Mutating a minibinder against a bacterial proteic killer suppression protein

The starting design is an 84-residue helical minibinder, and its target is a bacterial proteic killer suppression protein, possibly just one domain of it.

Target sequence: MIKSFADKQTQELYSKGKSKKFPADVAPRAARKLEYVDLAVQLEDLKVPPGNRLHPLSGNRQGQHAISINDQWRICFRFEDGDAYEVEVCDYH

Starting binder: QKEKIEKELRRELREIVRAARTADEEGREKLKKEFYRIKKIAEKYGLNYAFYFEERSLVKSDKLKRFFLRALIKYGDDDDDDDQ

The predicted pose of the binder on its target:
Amino acid sequence: MIKSFADKQTQELYSKGKSKKFPADVAPRAARKLEYVDLAVQLEDLKVPPGNRLHPLSGNRQGQHAISINDQWRICFRFEDGDAYEVEVCDYH
Amino acid sequence: QKEKIEKELRRELREIVRAARTADEEGREKLKKEFYRIKKIAEKYGLNYAFYFEERSLVKSDKLKRFFLRALIKYGDDDDDDDQ
């Protein structure tokens, strides 16, 4: 279950299902993938579908994981005991 | 009106959650389809997933969470990662 968001833009996207802060082709997919994160019971649940490309992050984001939205965007989060924290929709730059 | 639709969708979601606890595999598959139908109606009317989570207090078990997760994965029509 999502327990916290890292920013207001991600929280707004999830609560409203849409956001002008993200590209129009990204927002619907991001919202759907946020539902995956919310319903995951264990981290391994997010390996499916395989296009999620679930992976750990390093450096400034060590201790976080990500799932892909597309080639330019991902969802970053910390996952602990069936809960997700600091959930953020962010670009790869 | 949007408020009437919201109330009806919440009632239908409660029925799905209740039925999913005891359904066999065939019954659960039908319930997954029904859940996705309700979700698409909610999206059409600007209702979001967080709105459903007033009823989500009933989705406490790992089995039910995974039930809804699998429904979203199977019937997602905008997910280009899921073509099987």
């Amino acid at each position: 279950m999502i327990k916290s968001f890292a920013d207001k833009q991600t929280q707004e996207l999830y609560s409203k299902g849409k956001s002008k802060k993200f590209p129009a082709d990204v927002a619907p997919r991001a919202a759907r993938k946020l539902e995956y994160v919310d319903l995951a019971v264990q981290l391994e649940d997010l390996k499916v579908p395989p296009g999620n490309r679930l992976h750990p992050l390093s450096g400034n984001r060590q201790g976080q994981h990500a799932i892909s939205i597309n080639d330019q965007w991902r969802i970053c989060f910390r996952f602990e005991d069936g809960d997700a924290y600091e959930v953020e929709v962010c670009d790869y730059h | 009106q949007k408020e009437k639709i919201e109330k009806e969708l919440r009632r239908e979601l409660r029925e799905i959650v209740r039925a999913a606890r005891t359904a066999d595999e065939e019954g659960r598959e039908k319930l997954k389809k029904e859940f996705y139908r309700i979700k698409k109606i909610a999206e059409k009317y600007g209702l979001n997933y967080a709105f459903y989570f007033e009823e989500r207090s009933l989705v406490k078990s790992d089995k039910l969470k995974r039930f809804f997760l699998r429904a979203l994965i199977k019937y997602g029509d905008d997910d280009d990662d899921d073509d099987q």

The binder sits mainly on its third and fourth helices. Helix 3 lies along the target's Tyr14 to Gly17 and reaches Asp38, while helix 4 covers a largely hydrophobic patch made of the target's Tyr36, Leu39, Val41, Val48 and Pro49. Binder Lys39, Arg56, Arg66 and Asp80 form salt bridges with target Glu35, Asp38, Asp45 and Arg29, respectively.

All structures here are models, and every effect on binding is computed from them rather than measured. Each design mutates the best binder so far, which I call the reference, and is compared with it.

1. The predicted effect of mutating alanine 50 to glutamate is strongly detrimental. In the reference, this helix 3 alanine rests against the target's Ser15, and the mutant cannot be placed reliably on the target. A plausible reading is that a spot suited to a methyl group has no room for a longer, charged side chain.

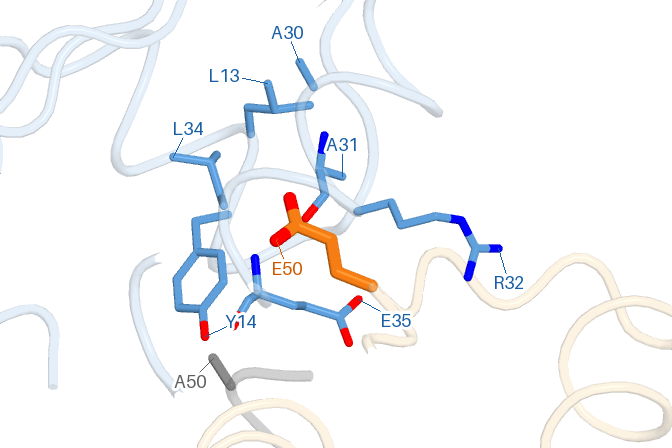
Alanine 50 to glutamate, laid onto the earlier pose near target residues including Tyr14, Ala31 and Glu35, with the old side chain gray, the new one orange and target residues blue. In every panel, a dashed line is a polar contact in that particular model; a bond that most other predictions lack is treated as absent in the text.

2. Isoleucine 73 to threonine, together with aspartate 79 to arginine, seems to hurt predicted binding. Ile73, on helix 4, nestles among the target's Tyr36, Val48 and Pro49, whereas Asp79 is in the tail with no consistent partner. No dependable bound structure emerges. I suspect the smaller, more polar threonine suits that greasy patch poorly, but the charge reversal could also contribute.

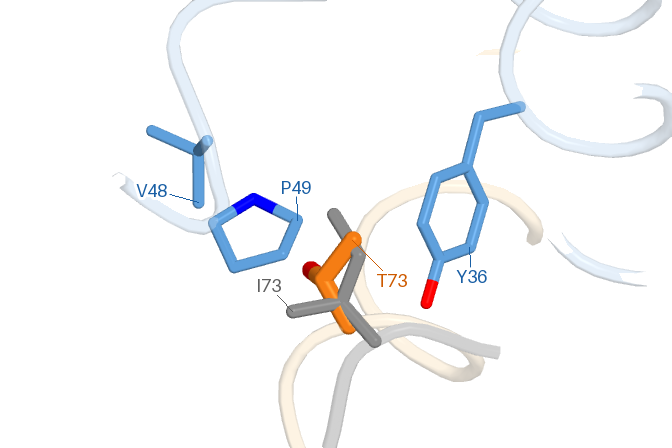
Isoleucine 73 to threonine, with target Tyr36, Val48 and Pro49.

3. Leucine 72 to isoleucine plus aspartate 81 to asparagine is expected to leave the binder much less able to bind. Leu72 lies against the target's Glu35 and Leu39 from helix 4, and Asp81 in the tail only grazes target Pro49. The mutant's placement is uncertain. Isoleucine branches closer to the backbone than leucine and may fit badly despite being equally hydrophobic, though the mutations are not separated.

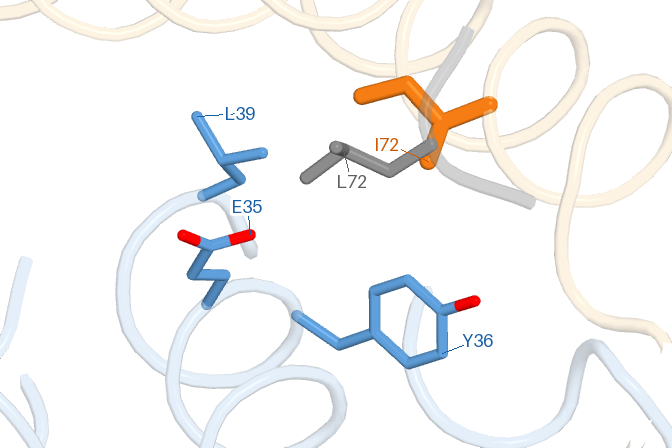
Leucine 72 to isoleucine, with target Glu35, Tyr36 and Leu39.

4. The thing to know about lysine 65 to tryptophan is that it greatly weakens the modelled interaction. This helix 4 lysine leans on the target's Val41, and with tryptophan the model finds no convincing way to dock. A flexible chain can bend around a neighbor, so the rigid indole may simply be too bulky.

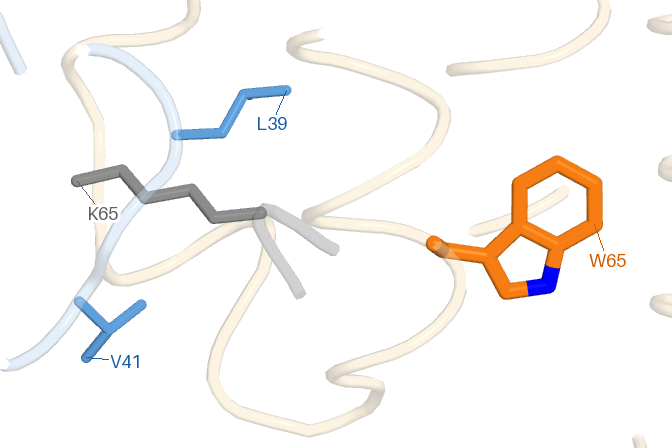
Lysine 65 to tryptophan, laid onto the earlier pose, with target Leu39 and Val41.

5. With glutamate 55 to phenylalanine and aspartate 78 to alanine, predicted affinity is higher than the reference's. Glu55 on helix 3 has no lasting target contact, but Phe55 reaches the target's Leu39, a natural partner for an aromatic ring. Position 78 in the tail stays unengaged. The pose also shifts: binder Lys65 gains target Met1 and Leu39, while binder Tyr49 leaves target Tyr14 and binder Phe68 leaves target Leu39. The new hydrophobic contact is a likely explanation, although neither mutation is tested alone. Both carry forward into the new reference.

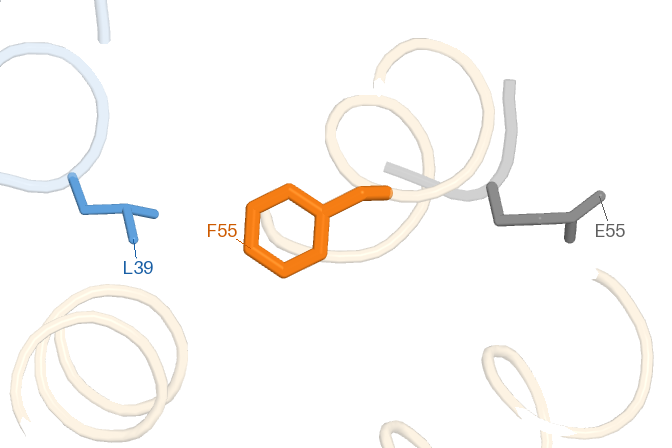
Glutamate 55 to phenylalanine beside target Leu39, with the old binder laid onto the new pose.

6. Combining arginine 56 to leucine with leucine 72 to valine has a severely detrimental effect on predicted binding. From helix 3, Arg56 forms a salt bridge with the target's Asp38, lies against its Tyr14, and hydrogen bonds to that tyrosine and the Ile2 backbone. Leucine can supply none of those polar interactions. Valine also shortens the side chain that now meets target Glu35 and Tyr36. The mutant has no trustworthy pose, and either loss could be responsible.

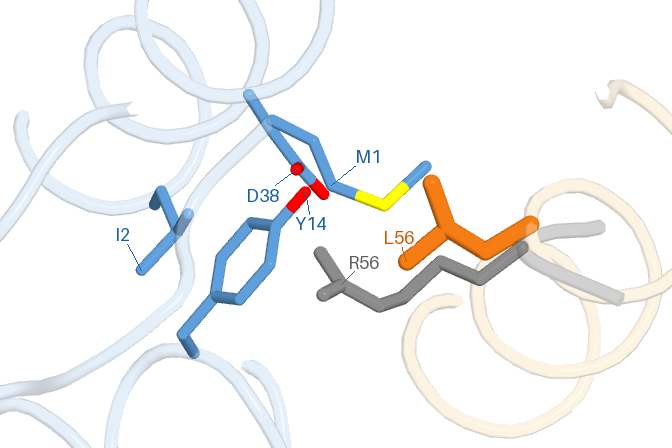
Arginine 56 to leucine, with target Met1, Ile2, Tyr14 and Asp38.

7. Asparagine 48 to tyrosine, paired with aspartate 81 to glutamate, seems to help binding in the model. Asn48, on helix 3, touches only the target's Lys16. Tyr48 spreads across target Ser15, Lys16 and Gly17 and hydrogen bonds to Glu35, and binder Tyr52 gains a hydrogen bond and close contact with target Asp38. Position 81 has no regular partner before or after, so the tyrosine's broader reach is the likelier cause, though it is not isolated. Both mutations join the reference.

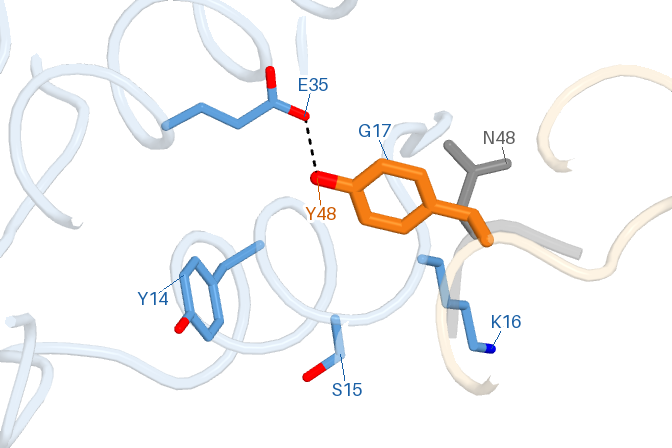
Asparagine 48 to tyrosine, with target Tyr14 to Gly17 and Glu35.

8. The tyrosine 48 to histidine variant is predicted to be about as able to bind as the reference. Histidine keeps the target's Lys16 and Gly17, loses Ser15, and trades the hydrogen bond to Glu35 for one to the Tyr14 backbone. Binder Tyr52 also sits less snugly against target Asp38. Apparently either polar ring serves here. The reference keeps tyrosine.

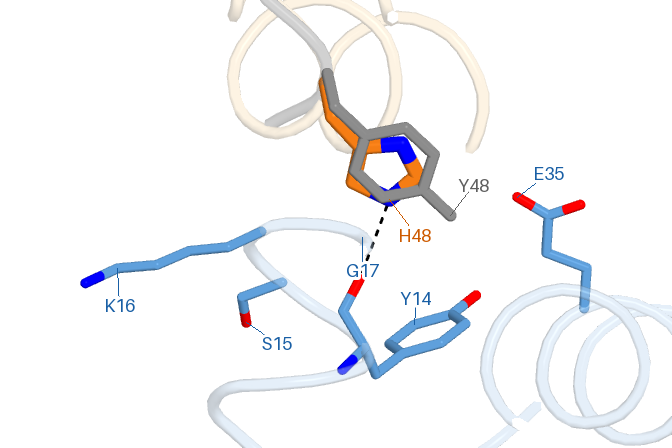
Tyrosine 48 to histidine, with target Tyr14 to Gly17 and Glu35.

9. What stands out about tyrosine 49 to serine is that it greatly strengthens the predicted interaction. Tyr49, on helix 3, rests against the target's Ser15, whereas Ser49 hydrogen bonds to that residue's backbone. Binder Phe53 now settles against target Tyr14 and Ser15, although binder Tyr52 eases away from target Asp38. My inference is that the big ring is in the way, and a small hydroxyl side chain lets the helix seat better. This becomes the reference.

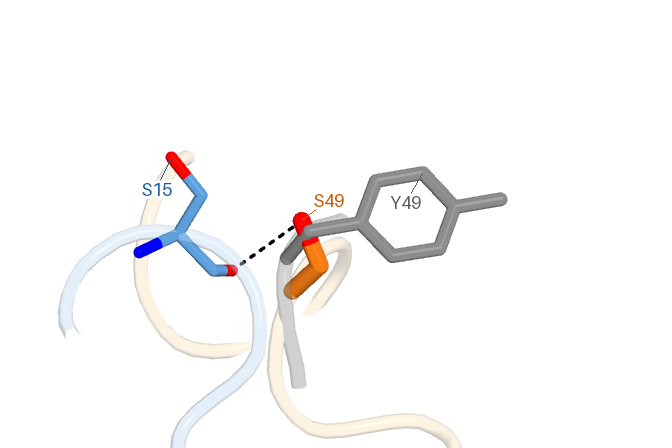
Tyrosine 49 to serine, with target Ser15.

10. For arginine 66 to glutamine, computed affinity is similar to the reference's. Arg66, on helix 4, touches the target's Val41 and Gln42 and forms a salt bridge with Asp45. Glutamine loses Gln42 but keeps Val41 and hydrogen bonds to Asp45, while binder Tyr52 regains its close contact with target Asp38. A neutral donor appears sufficient, but the reference retains arginine.

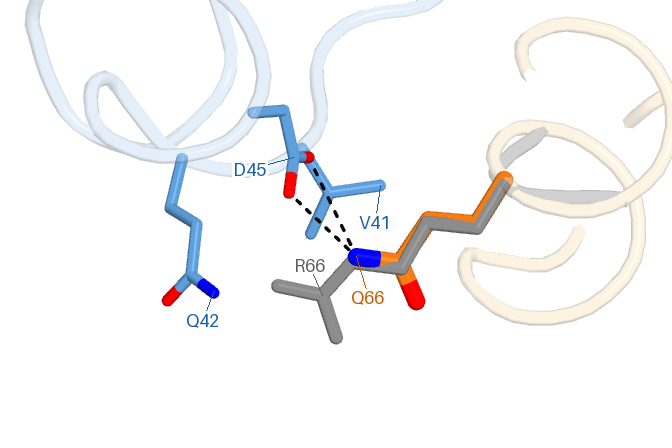
Arginine 66 to glutamine, with target Val41, Gln42 and Asp45.

11. The modelled effect of tyrosine 52 to methionine is neutral. On helix 3, Tyr52 contacts the target's Tyr14 and Glu35 and hydrogen bonds to Asp38, and methionine keeps only Glu35. Binder Phe53 loses target Tyr14 and Ser15, while binder Arg56 moves against Tyr14 and swaps its backbone hydrogen bond from target Ile2 to Tyr14. That rearrangement may offset the losses. Tyrosine stays.

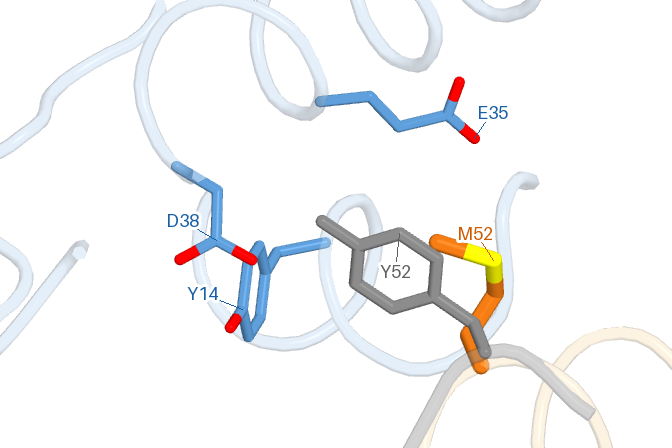
Tyrosine 52 to methionine, with target Tyr14, Glu35 and Asp38.

12. Phenylalanine 55 to tryptophan with lysine 65 to tryptophan looks set to hurt predicted binding badly. Both original residues touch the target's Leu39, and Lys65 also reaches its Met1 and Val41. The model cannot settle on a bound arrangement, perhaps because of crowding. Tryptophan 65 alone is already damaging in design 4, so this says little about tryptophan at 55.

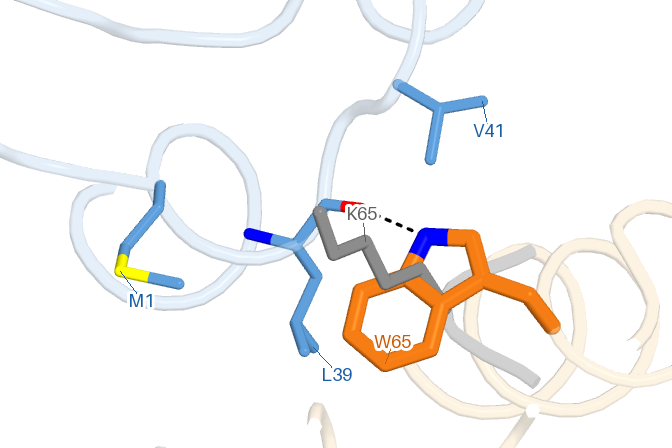
Lysine 65 to tryptophan, with target Met1, Leu39 and Val41.

13. Aspartate 77 to glutamate is expected to leave the binder just as able to bind. Asp77, in the tail, merely brushes the target's Arg32, while the longer glutamate hydrogen bonds to target Tyr36 and touches Pro49. The added contacts bring no evident gain, possibly because pinning down a flexible tail has a cost. The mutation is not kept.

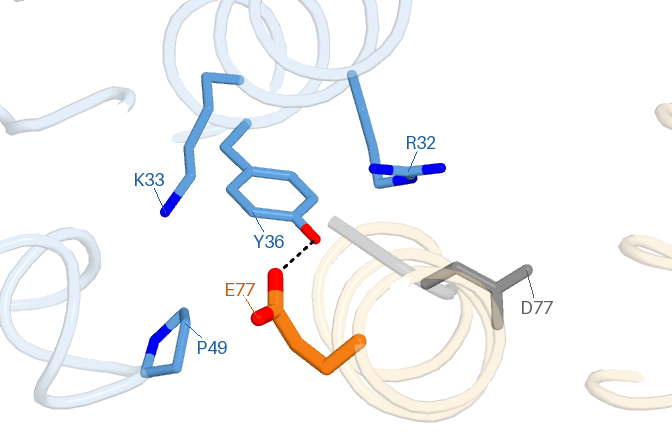
Aspartate 77 to glutamate, with target Arg32, Lys33, Tyr36 and Pro49.

14. Glutamate 43 to lysine plus tyrosine 52 to methionine leaves the predicted interaction essentially alone. Glu43, on helix 2, sits near the like-charged target Glu35, and lysine removes that pairing but only skims target Gly17. Met52 and its neighbors rearrange as in design 11. Since methionine alone is neutral too, the apparent repulsion probably costs little. Neither mutation is kept.

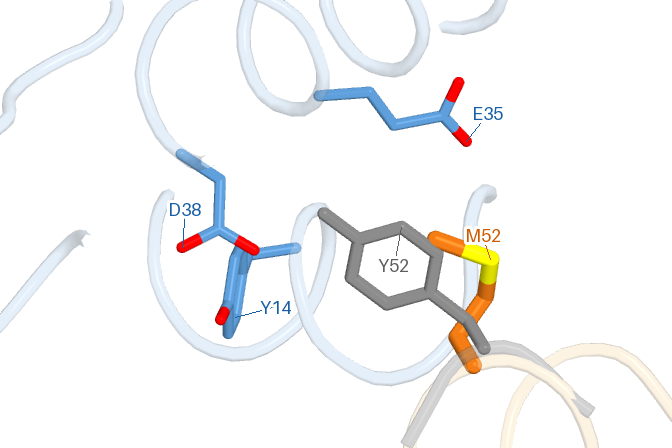
Tyrosine 52 to methionine, with target Tyr14, Glu35 and Asp38.

15. With aspartate 62 to proline and aspartate 77 to glutamate, expected affinity is again similar. Position 62 touches the target's Val41 either way, and proline is probably tolerated because it falls near the start of helix 4. Glu77 repeats its contacts with target Tyr36 and Pro49 and adds a salt bridge to Arg32, still with no clear benefit. The reference is unchanged.

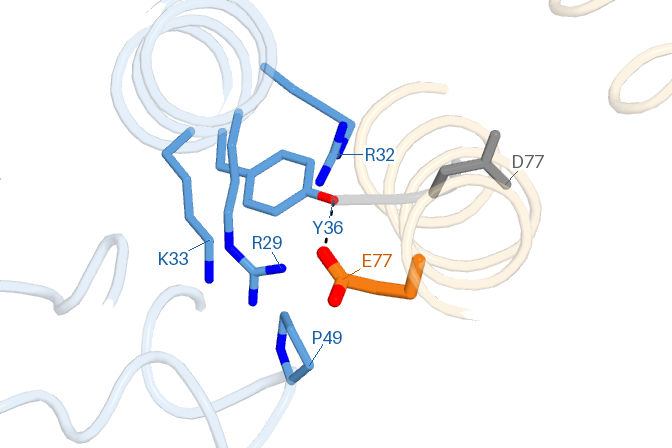
Aspartate 77 to glutamate, with target Arg29, Arg32, Lys33, Tyr36 and Pro49.

16. The computed effect of glutamate 26 to lysine is neutral. This helix 2 position has no persistent target contact with either side chain, which presumably explains why reversing its charge matters so little. Glutamate stays.

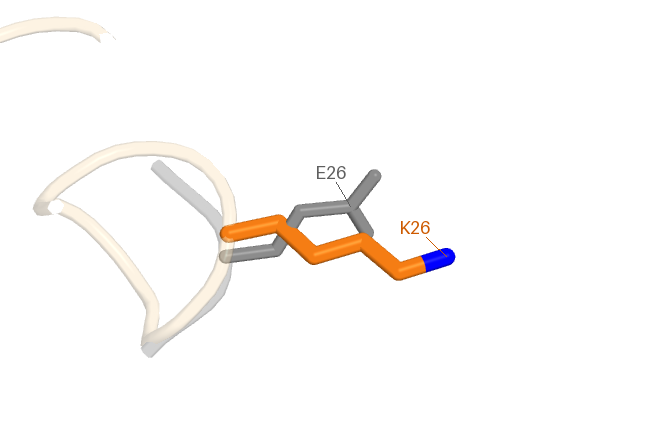
Glutamate 26 to lysine, with no target residue close enough to draw.

17. Isoleucine 73 to alanine, along with aspartate 80 to glutamine, seems to hurt modelled binding. Alanine still touches the target's Val48 and Pro49 but loses Tyr36. In the tail, position 80 exchanges a faint contact with target Arg29 for contact with Arg32. Binder Arg66 and Leu69 close in on target Asp45, and binder Asp77 on target Pro49, without making up the difference. As in design 2, shrinking Ile73 is the probable cause, but another mutation accompanies it both times.

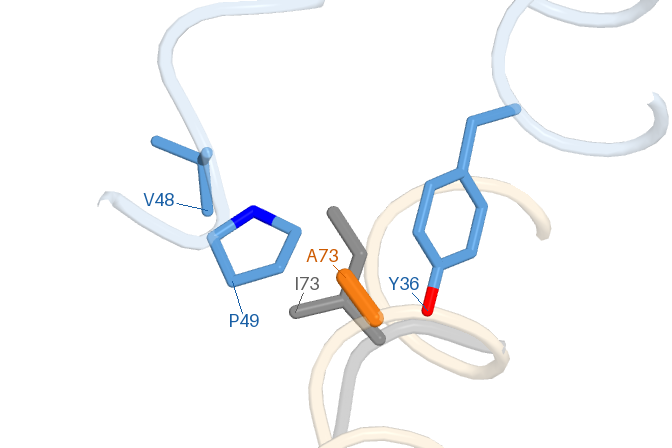
Isoleucine 73 to alanine, with target Tyr36, Val48 and Pro49.

The best binder overall is design 9, which has a confidently modelled interface and is predicted to bind far better than the start. It carries Tyr48, Ser49, Phe55, Ala78 and Glu81.

Final binder: QKEKIEKELRRELREIVRAARTADEEGREKLKKEFYRIKKIAEKYGLYSAFYFEFRSLVKSDKLKRFFLRALIKYGDADDEDDQ

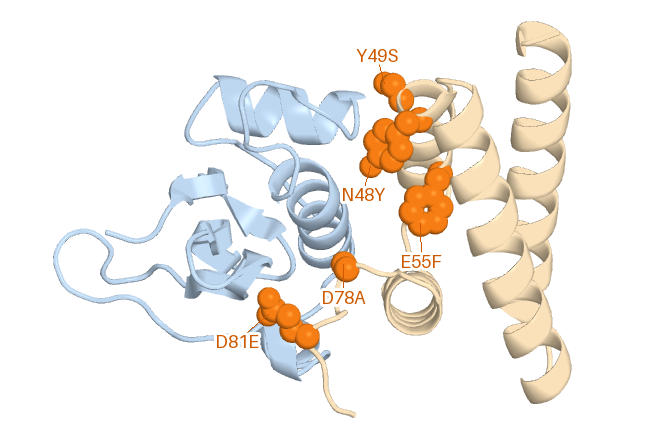
The whole final complex, with the target pale blue, the binder pale orange and side chains that differ from the start as orange spheres.

On binder helix 3, the predictions favor a polar ring, tyrosine or histidine, at 48 over the target's Lys16 and Gly17, and a small hydrogen-bonding residue at 49 against the target's Ser15 backbone. That serine is the clearest single improvement. They also favor keeping alanine at 50 and, on evidence from paired mutations, phenylalanine at 55 against target Leu39 and arginine at 56 against target Asp38.

On helix 4, the favored arrangement has Leu69, Leu72 and Ile73 covering the target's Tyr36 and nearby hydrophobic residues, a flexible lysine at 65, and a hydrogen bond donor at 66 for target Asp45. Binder positions 26, 43, 52, 62 and 77 tolerate the substitutions tried, and extra tail contacts bring no predicted reward. Avoid glutamate at 50, tyrosine at 49 and tryptophan at 65, and be wary of removing Arg56, reshaping Leu72 or shrinking Ile73.